The target is a DUF4911 domain-containing protein from Desulfonatronum: MSESNTGRGPRWSSRIYLRVDPGDIAVMKFFLEACDNLAFLSTISPHTAVARLVFAPDQEIEVRRFLHAVALETPWTEVWSCRGNEP

The starting binder is a nanobody, numbered sequentially along its chain: QVQLVESGGGLVQPGGSLRLSCAASGFTRRILRAAWFRQAPGKEREGVSWLRVVRGSTTYVDSVKDRFTISRHNANNTVYLQMNMLKPEDTAIYYCAARVLNPYVPTSDPFDYWGQGTQVTVSS

Predicted complex (target, then binder):
């Protein structure tokens, strides 16, 4: 299929922006740490409850499985997303 | 991988008490929820009590509310079910179950790991 050896140059990270209650951010971070820091979560706007996940583009399937798996513990809504290494 | 081992079952008279234990080992930081289920002879397995592991919140089915208490001991990764005012209809095999976070494989099951079960018999 696609070439596995594409290690030229730095890659841009993928991002998913989520609406998550501020009280659930620490819980989501705890679970990310338990999954070997699969993605990096930061609060963008505490007043609008927007947070951002940053992750390697080749981990998007795993990040989306993570989000589905934790939805009952930390309900979230996707606001916007941007795939790394894409225009 | 997570392993769950139940203990504490036995024979008790109506009105009596038992405390079930579920010891977890392995990747326990990935456990999202722990639960107790039970299965009486000839019946489907049913949920009894649930615990959200990180937040600590608990949920019970109506038939055991105010009689059963689920709790967790942080230091030894053990979940308990304290069963008071036991009734003959509580007779069942009790199972501990865990929902485990694993983003590397797809899953549709509500719980991923199950203990072997421990028998609780309430008989006069």
């Amino acid at each position: 299929m696609s070439e596995s050896n594409t290690g030229r140059g730095p890659r841009w990270s993928s991002r998913i922006y989520l609406r998550v209650d501020p009280g659930d951010i620490a819980v989501m971070k705890f679970f990310l740490e338990a999954c070997d820091n699969l993605a990096f979560l930061s609060t963008i706007s505490p007043h609008t409850a927007v947070a951002r996940l940053v992750f390697a583009p080749d981990q998007e399937i795993e990040v989306r499985r993570f989000l589905h798996a934790v939805a009952l513990e930390t309900p979230w809504t996707e606001v916007w997303s941007c795939r790394g290494n894409e225009p | 991988q997570v392993q769950l081992v139940e203990s504490g079952g036995g024979l008790v008279q109506p009105g009596g008490s038992l405390r079930l234990s579920c010891a977890a080992s392995g990747f326990t930081r990935r456990i999202l929820r722990a639960a107790w289920f039970r299965q009486a002879p000839g019946k489907e397995r049913e949920g009894v009590s649930w615990l959200r592991v990180v937040r600590g919140s608990t949920t019970y089915v109506d038939s055991v509310k105010d009689r059963f208490t689920i709790s967790r001991h942080n230091a030894n990764n053990t979940v308990y079910l304290q069963m008071n005012m036991l009734k003959p209809e509580d007779t069942a095999i009790y199972y501990c179950a865990a929902r485990v976070l694993n983003p590397y494989v797809p899953t549709s099951d509500p719980f991923d790991y199950w203990g072997q079960g421990t028998q609780v018999t309430v008989s006069s």

All structures and binding outcomes here come from prediction, and none was measured.

## Trial 1: R52S

The predicted effect of R52S, in the binder's CDR2, was affinity-enhancing. Arginine had formed a salt bridge with target E73, and the much smaller serine hydrogen-bonded to it instead. Binder R55 now also packed against E73, and binder R33 gained a hydrogen bond to the target's A69 backbone, while CDR1 let go of target E33 and A34. With so much shifting, the benefit was hard to assign to one contact. This variant became the working design.

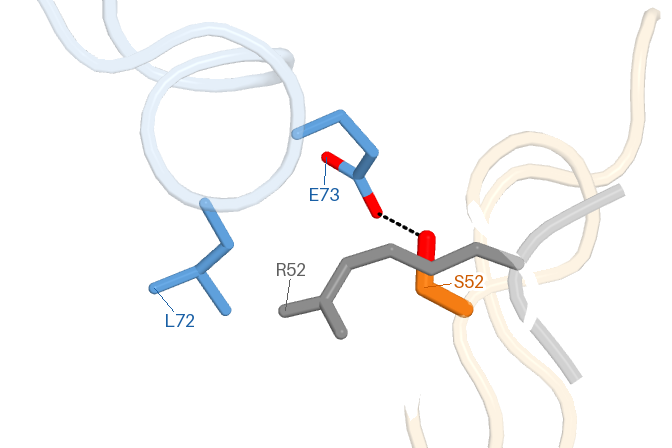
R52S beside target L72 and E73, with the old side chain in gray, the new one in orange and target residues in blue. These views use one predicted model apiece and draw its polar contacts as dashes; the text counts only contacts that most of the models share.

## Trial 2: R33L and R99K

With R33L in CDR1 and R99K in CDR3, the binder was expected to bind far less tightly. R33 had hydrogen-bonded to the target's A69 backbone, packed against L72 and formed a salt bridge with E73. Leucine, which can make neither polar interaction, only grazed L72. Position 99 went from brushing target A69 to no stable contact. R33 looked like the larger loss, though the two were not separated, and neither mutation was kept.

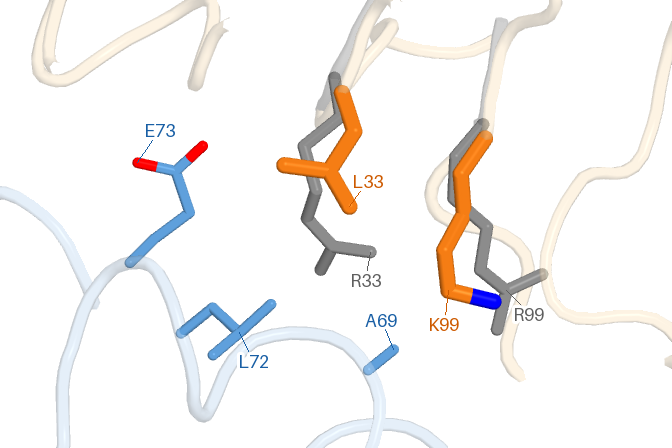
R33L and R99K with target A69, L72 and E73.

## Trial 3: L32I and L101I

In the model, the variant with L32I in CDR1 and L101I in CDR3 bound less strongly than the working design. I101 retained leucine's partners on the target, F31, C35, F66 and V70, while I32 kept F31 and E73 and traded A69 for V70. Binder D109 gained contact with target H68, but P103 lost target F66 and Y104 lost its hydrogen bond to the C35 backbone. Isoleucine branches closer to the main chain than leucine, which may have nudged the loops out of place. Both leucines stayed.

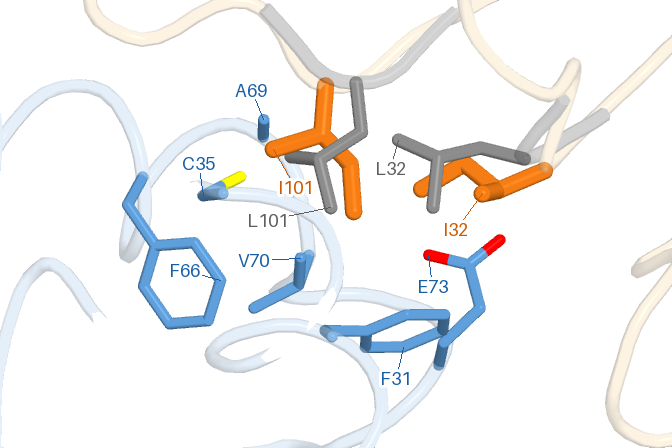
L32I and L101I among target F31, C35, F66, A69, V70 and E73.

## Trial 4: P103A and P106Y

With P103A and P106Y introduced into CDR3, predicted affinity fell sharply. P103 had nestled against target C35, L38, E62 and F66, with a backbone hydrogen bond to R65, and P106 had rested on R65. The variant could not be placed reliably on the target. Removing both prolines might have loosened the loop as well as changing its packing, and the pair was discarded.

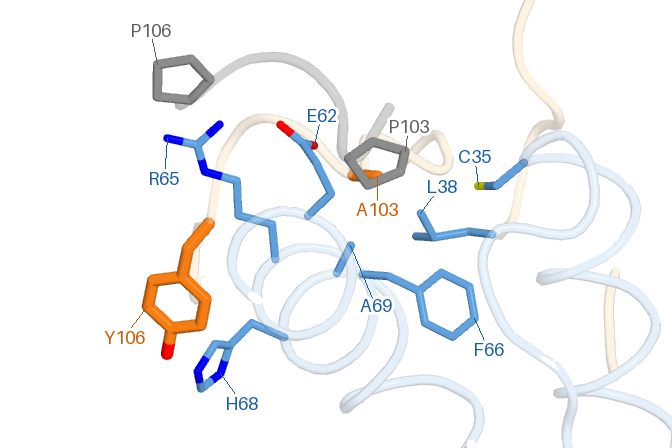
P103A and P106Y near target C35, L38, E62, R65 and F66.

## Trial 5: L32G and P106L

Once L32G and P106L were introduced, the modelled interaction weakened greatly. Binder L32 had touched target F31, A69 and E73, and P106 had touched R65, but no dependable binding mode emerged for the variant. Glycine has no side chain to fill leucine's space, a plausible cause, although P106L may have contributed. The working design was unchanged.

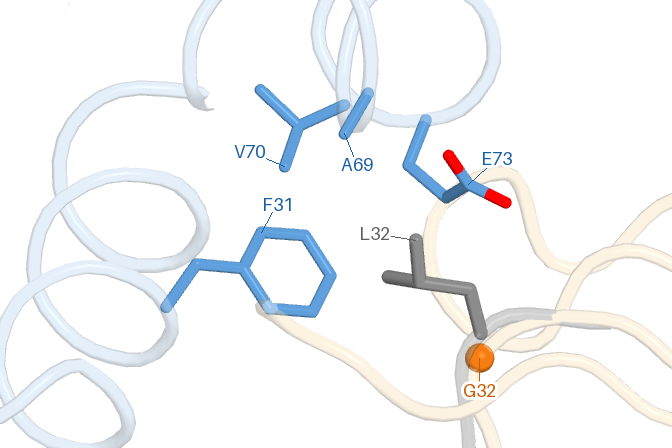
L32G, laid onto the earlier design's pose, with target F31, A69, V70 and E73.

## Trial 6: Y104E and P106Y

The CDR3 pair Y104E and P106Y was predicted to be strongly affinity-reducing. Y104 had hydrogen-bonded to target D36 and the C35 backbone and packed against E62. The model found no convincing arrangement for the variant. A glutamate between the target's acidic D36 and E62 would probably be repelled, but P106Y, replacing the proline beside target R65, could also have mattered. Neither was carried forward.

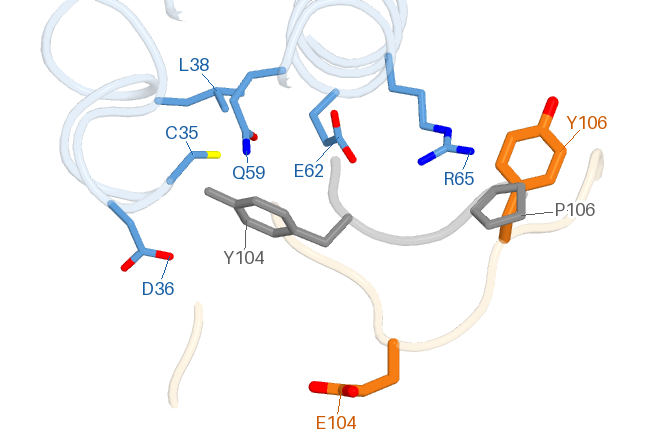
Y104E and P106Y, laid onto the earlier design's pose, near target C35, D36, E62 and R65.

## Trial 7: L101H and Y104T

With L101H and Y104T, much looser binding was expected, and the binder's position became uncertain. Histidine brought a polar ring to the spot where leucine had met the target's nonpolar F31, C35, F66 and V70. Threonine was probably too short to span C35, D36 and E62 as tyrosine had. Either could have been responsible, and both were dropped.

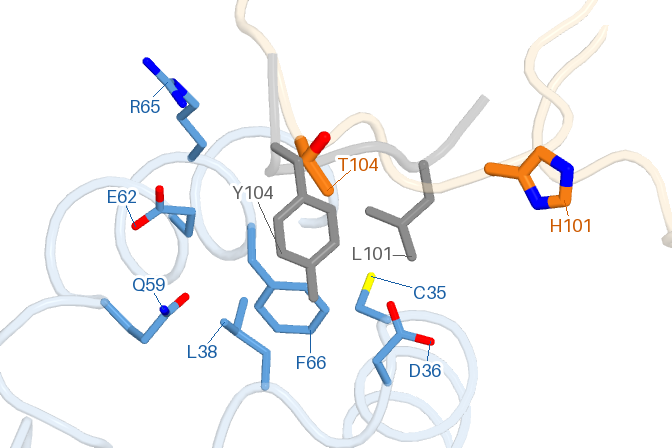
L101H and Y104T, laid onto the earlier design's pose, near target C35, D36, E62 and F66.

## Trial 8: L32V and Y104W

The variant with L32V and Y104W appeared, by prediction, to bind far less strongly than the working design. There was no trustworthy complex from which to read new contacts. Both mutations preserved the general chemistry but altered the size: valine offered less reach toward target F31, and tryptophan needed more room beside C35, D36 and E62. Poor fit at either site was possible, and the pair was set aside.

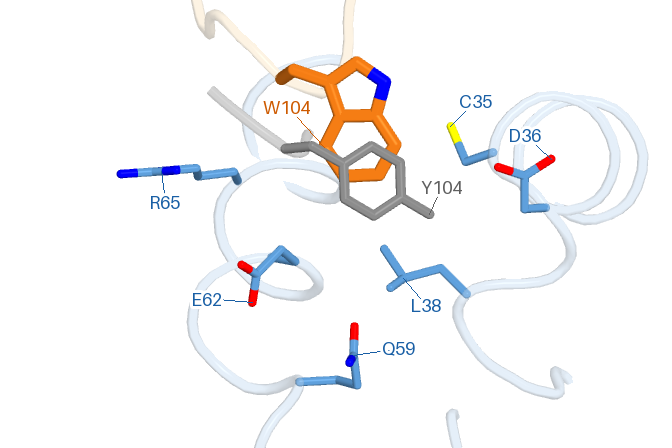
Y104W with target C35, D36, L38, Q59, E62 and R65.

## Trial 9: L32G and L101D

With L32G and L101D introduced, computed affinity dropped steeply, and the binder had no well-defined placement. Both leucines had packed against target F31. One side chain was now gone and the other was charged, and burying aspartate against F31, F66 and V70 would likely be costly. The working design kept its leucines.

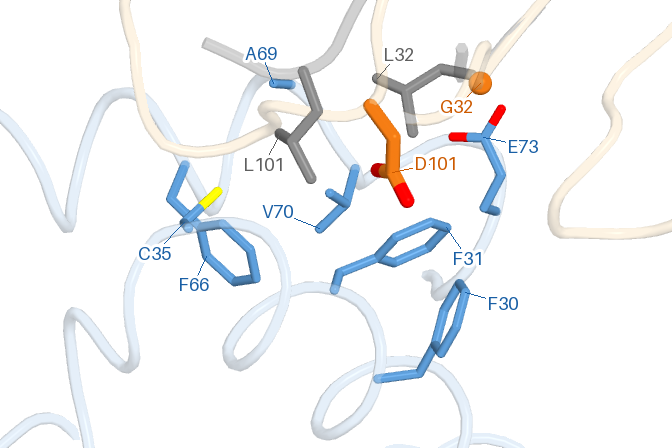
L32G and L101D, laid onto the earlier design's pose, near target F31, C35, F66 and V70.

## Trial 10: R30I and P106E

Once R30I in CDR1 and P106E in CDR3 were introduced, the predicted interaction strengthened. Binder R30 had lain against target F30 and F31, and isoleucine kept both while adding A34. At position 106, simple packing against target R65 became a salt bridge. Binder P103 lost its contact with target E62. Each new side chain suited its surroundings, one nonpolar and the other complementary in charge, so either or both could explain the gain. Both entered the working design.

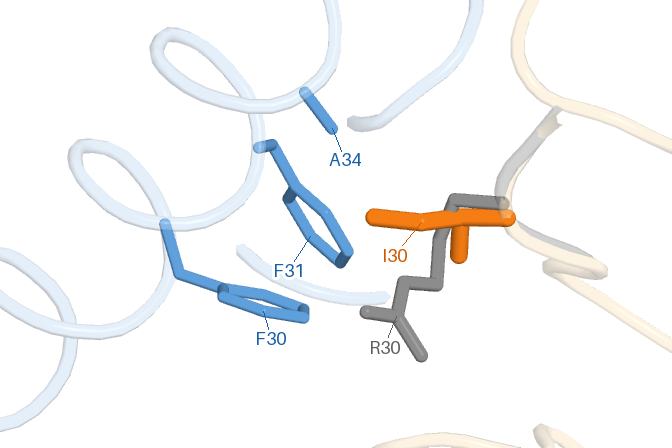
R30I against target F30, F31 and A34.

## Trial 11: L32R

On its own, L32R was predicted to be severely affinity-reducing. Leucine's packing against target F31, A69 and E73 gave way to a complex the model could not settle on. Although the acidic E73 was nearby, a long, charged side chain apparently did not suit the space beside F31. The mutation was rejected.

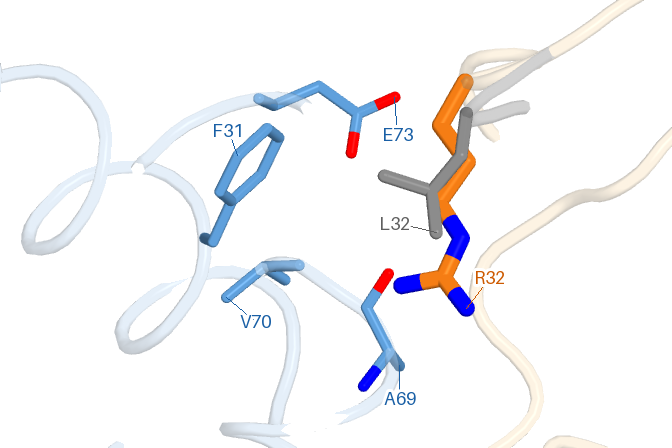
L32R, laid onto the earlier design's pose, with target F31, A69, V70 and E73.

## Trial 12: V54F and P103I

With V54F in CDR2 and P103I in CDR3, the binder was expected to bind about as tightly as before. Phenylalanine extended valine's contact with target F31 to V27 and F30. Isoleucine kept proline's contacts with target C35, L38 and F66, and added packing and a backbone hydrogen bond with R65. However, binder L32 lost target A69, and the hydrogen bonds from S52 to target E73 and from Y104 to the C35 backbone disappeared. Gains and losses may have cancelled, and the pair was not adopted.

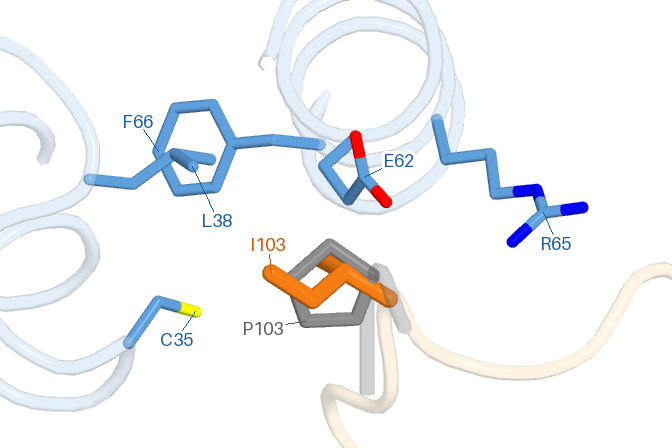
P103I with target C35, L38, E62, R65 and F66.

## Trial 13: Y104F

The Y104F variant seemed in the model to bind about as strongly as the working design. Without the hydroxyl, the hydrogen bonds to target D36 and the C35 backbone vanished, but the ring packed against C35 and E62, and binder P103 picked up target R65. This suggested that a ring of this size mattered more than its hydrogen bonds. Tyrosine was retained.

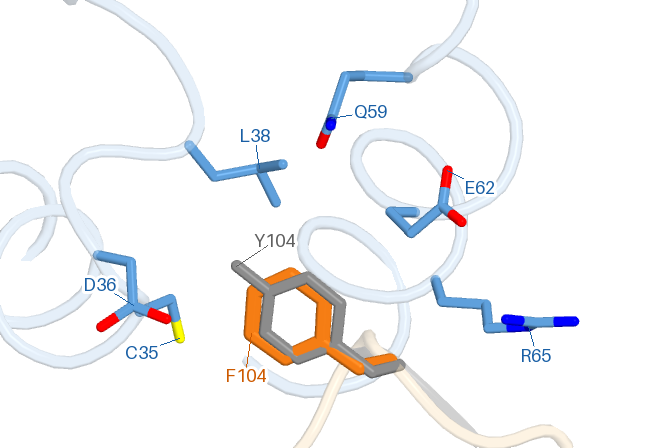
Y104F near target C35, D36 and E62.

## Trial 14: R55F

With R55F introduced into CDR2, predicted affinity fell. Phenylalanine still packed against target E73 and also reached V27, but it could not replace arginine's salt bridge with D24. Binder S52 lost its hydrogen bond to E73 as well. Nonpolar contact seemed a poor trade for positive charge between these acidic residues, and R55 stayed.

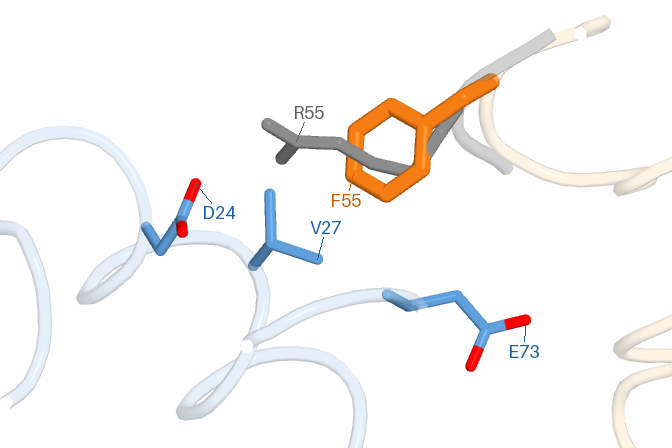
R55F with target D24, V27 and E73.

## Trial 15: R33P

Once R33P was introduced, the computed interaction weakened substantially. Proline touched target E73 but gave up the salt bridge, the packing on L72 and the hydrogen bond to the A69 backbone. Other contacts shifted: binder V53, V54 and R99 gained some, while I30, R55 and Y104 lost some. The result pointed to the value of arginine's reach and charge, though proline may also have distorted CDR1. It was not kept.

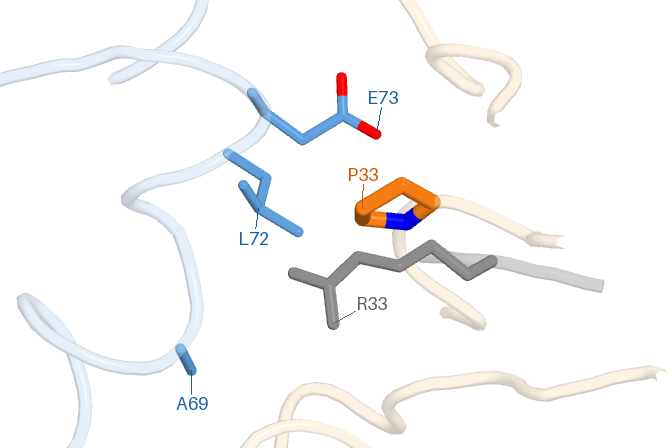
R33P beside target A69, L72 and E73.

## Trial 16: L101F

The prediction for L101F was strongly affinity-reducing, with no reliable docking of the variant. Phenylalanine is hydrophobic like leucine, but larger and more rigid. The site formed by target F31, C35, F66 and V70 therefore seemed to demand a particular shape as well as nonpolar chemistry. L101 remained.

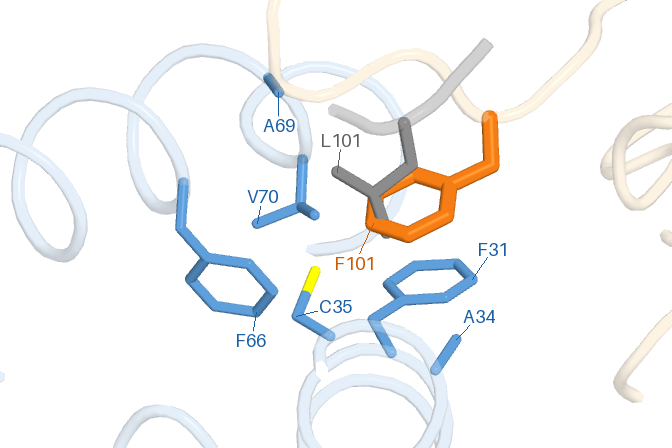
L101F among target F31, A34, C35, F66, A69 and V70.

## Trial 17: S52R and V54F

With S52R and V54F together in CDR2, the binder was expected to bind more tightly. F54 packed against target F30 and F31, where valine had reached only F31. The restored R52 did not recover its original salt bridge: it merely skimmed target L72, and serine's hydrogen bond to E73 was lost. Binder L32 also lost target A69. Aromatic packing was a plausible source of the gain, but V54F was never tried alone and had brought no net benefit alongside P103I. Both mutations joined the working design.

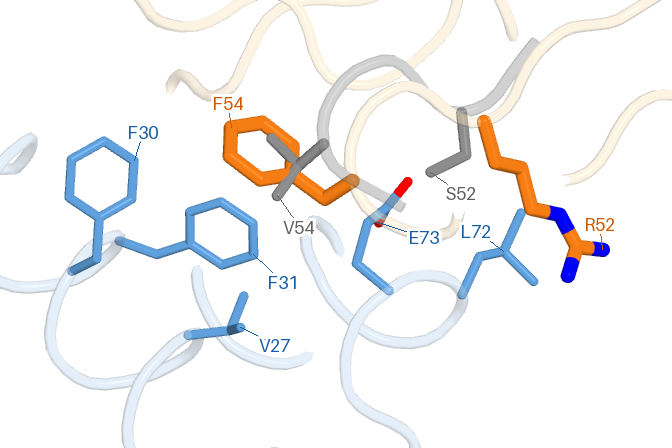
S52R and V54F with target V27, F30, F31, L72 and E73.

## Trial 18: V105R

According to the model, the CDR3 variant V105R bound about as strongly as the working design. Valine and arginine alike made only glancing contact with target R65, so this side chain probably contributed little to the interface. Valine was left in place.

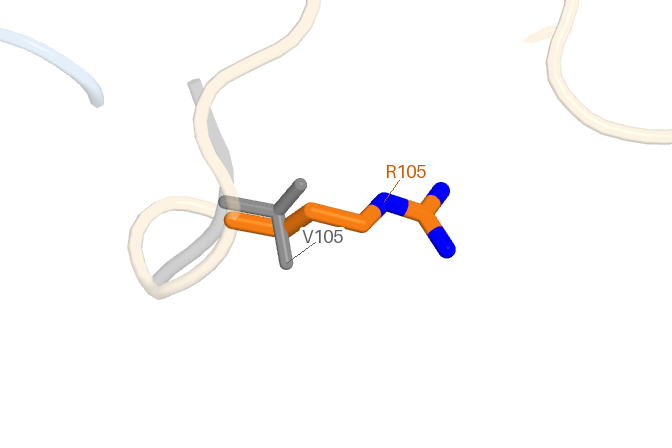
V105R, with no target residue close enough to be drawn.

## Trial 19: R33W and R55T

With R33W and R55T introduced, modelled affinity declined. Tryptophan preserved the packing against target L72 but lost the E73 salt bridge and the A69 backbone hydrogen bond. Threonine made no lasting contact, whereas R55 had paired with target D24, packed against E73 and hydrogen-bonded to its backbone. The decline was consistent with the earlier losses on replacing either arginine, and neither mutation was kept.

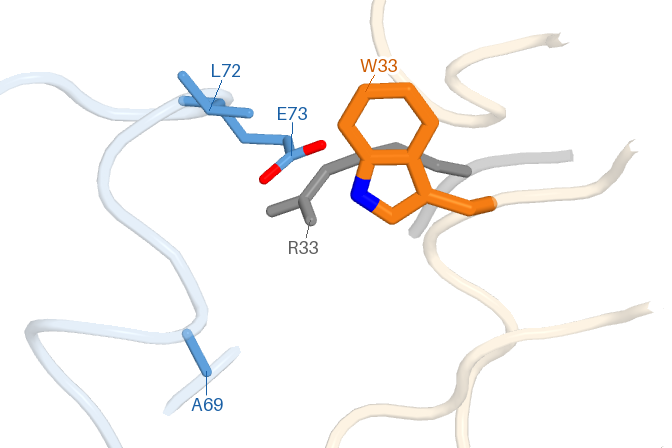
R33W near target A69, L72 and E73.

## What the target wants

The best design came from trial 17 and was predicted to bind far more strongly than the start. It carried R30I, V54F and P106E, with position 52 back at arginine.

Final sequence: QVQLVESGGGLVQPGGSLRLSCAASGFTRIILRAAWFRQAPGKEREGVSWLRVFRGSTTYVDSVKDRFTISRHNANNTVYLQMNMLKPEDTAIYYCAARVLNPYVETSDPFDYWGQGTQVTVSS

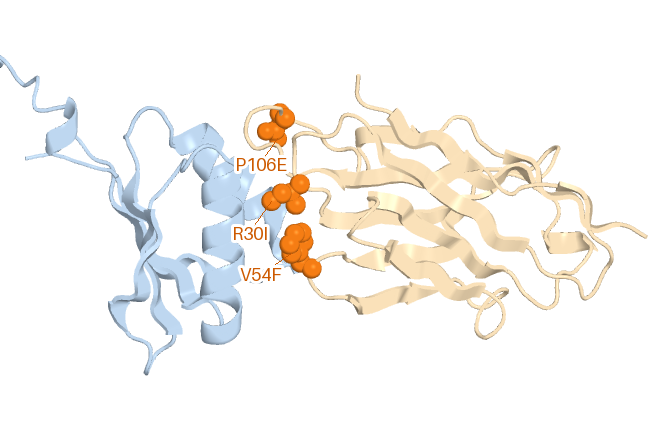
The final complex, with the target in pale blue, the binder in pale orange and side chains that differ from the start as orange spheres.

The predictions favored closely fitted nonpolar side chains on the target's hydrophobic face. Binder L101 sat against target F31, C35, F66 and V70, with L32 also meeting F31, and every variant that replaced either leucine fared worse. Binder I30 and F54 covered target F30 and F31, though each arrived with a second mutation. P103 lay against target C35, L38 and F66, where isoleucine also seemed tolerable. At position 104, tyrosine and phenylalanine served about equally well.

Around that core, the predictions favored complementary charges: binder R33 for target E73, R55 for D24 and, less certainly, E106 for R65. Position 52 showed no consistent preference, and 105 appeared permissive. They argued against removing R33 or R55, putting charge or extra bulk in place of the core leucines, or shrinking those leucines, and all variants with a nonaromatic or larger residue at 104 also did poorly.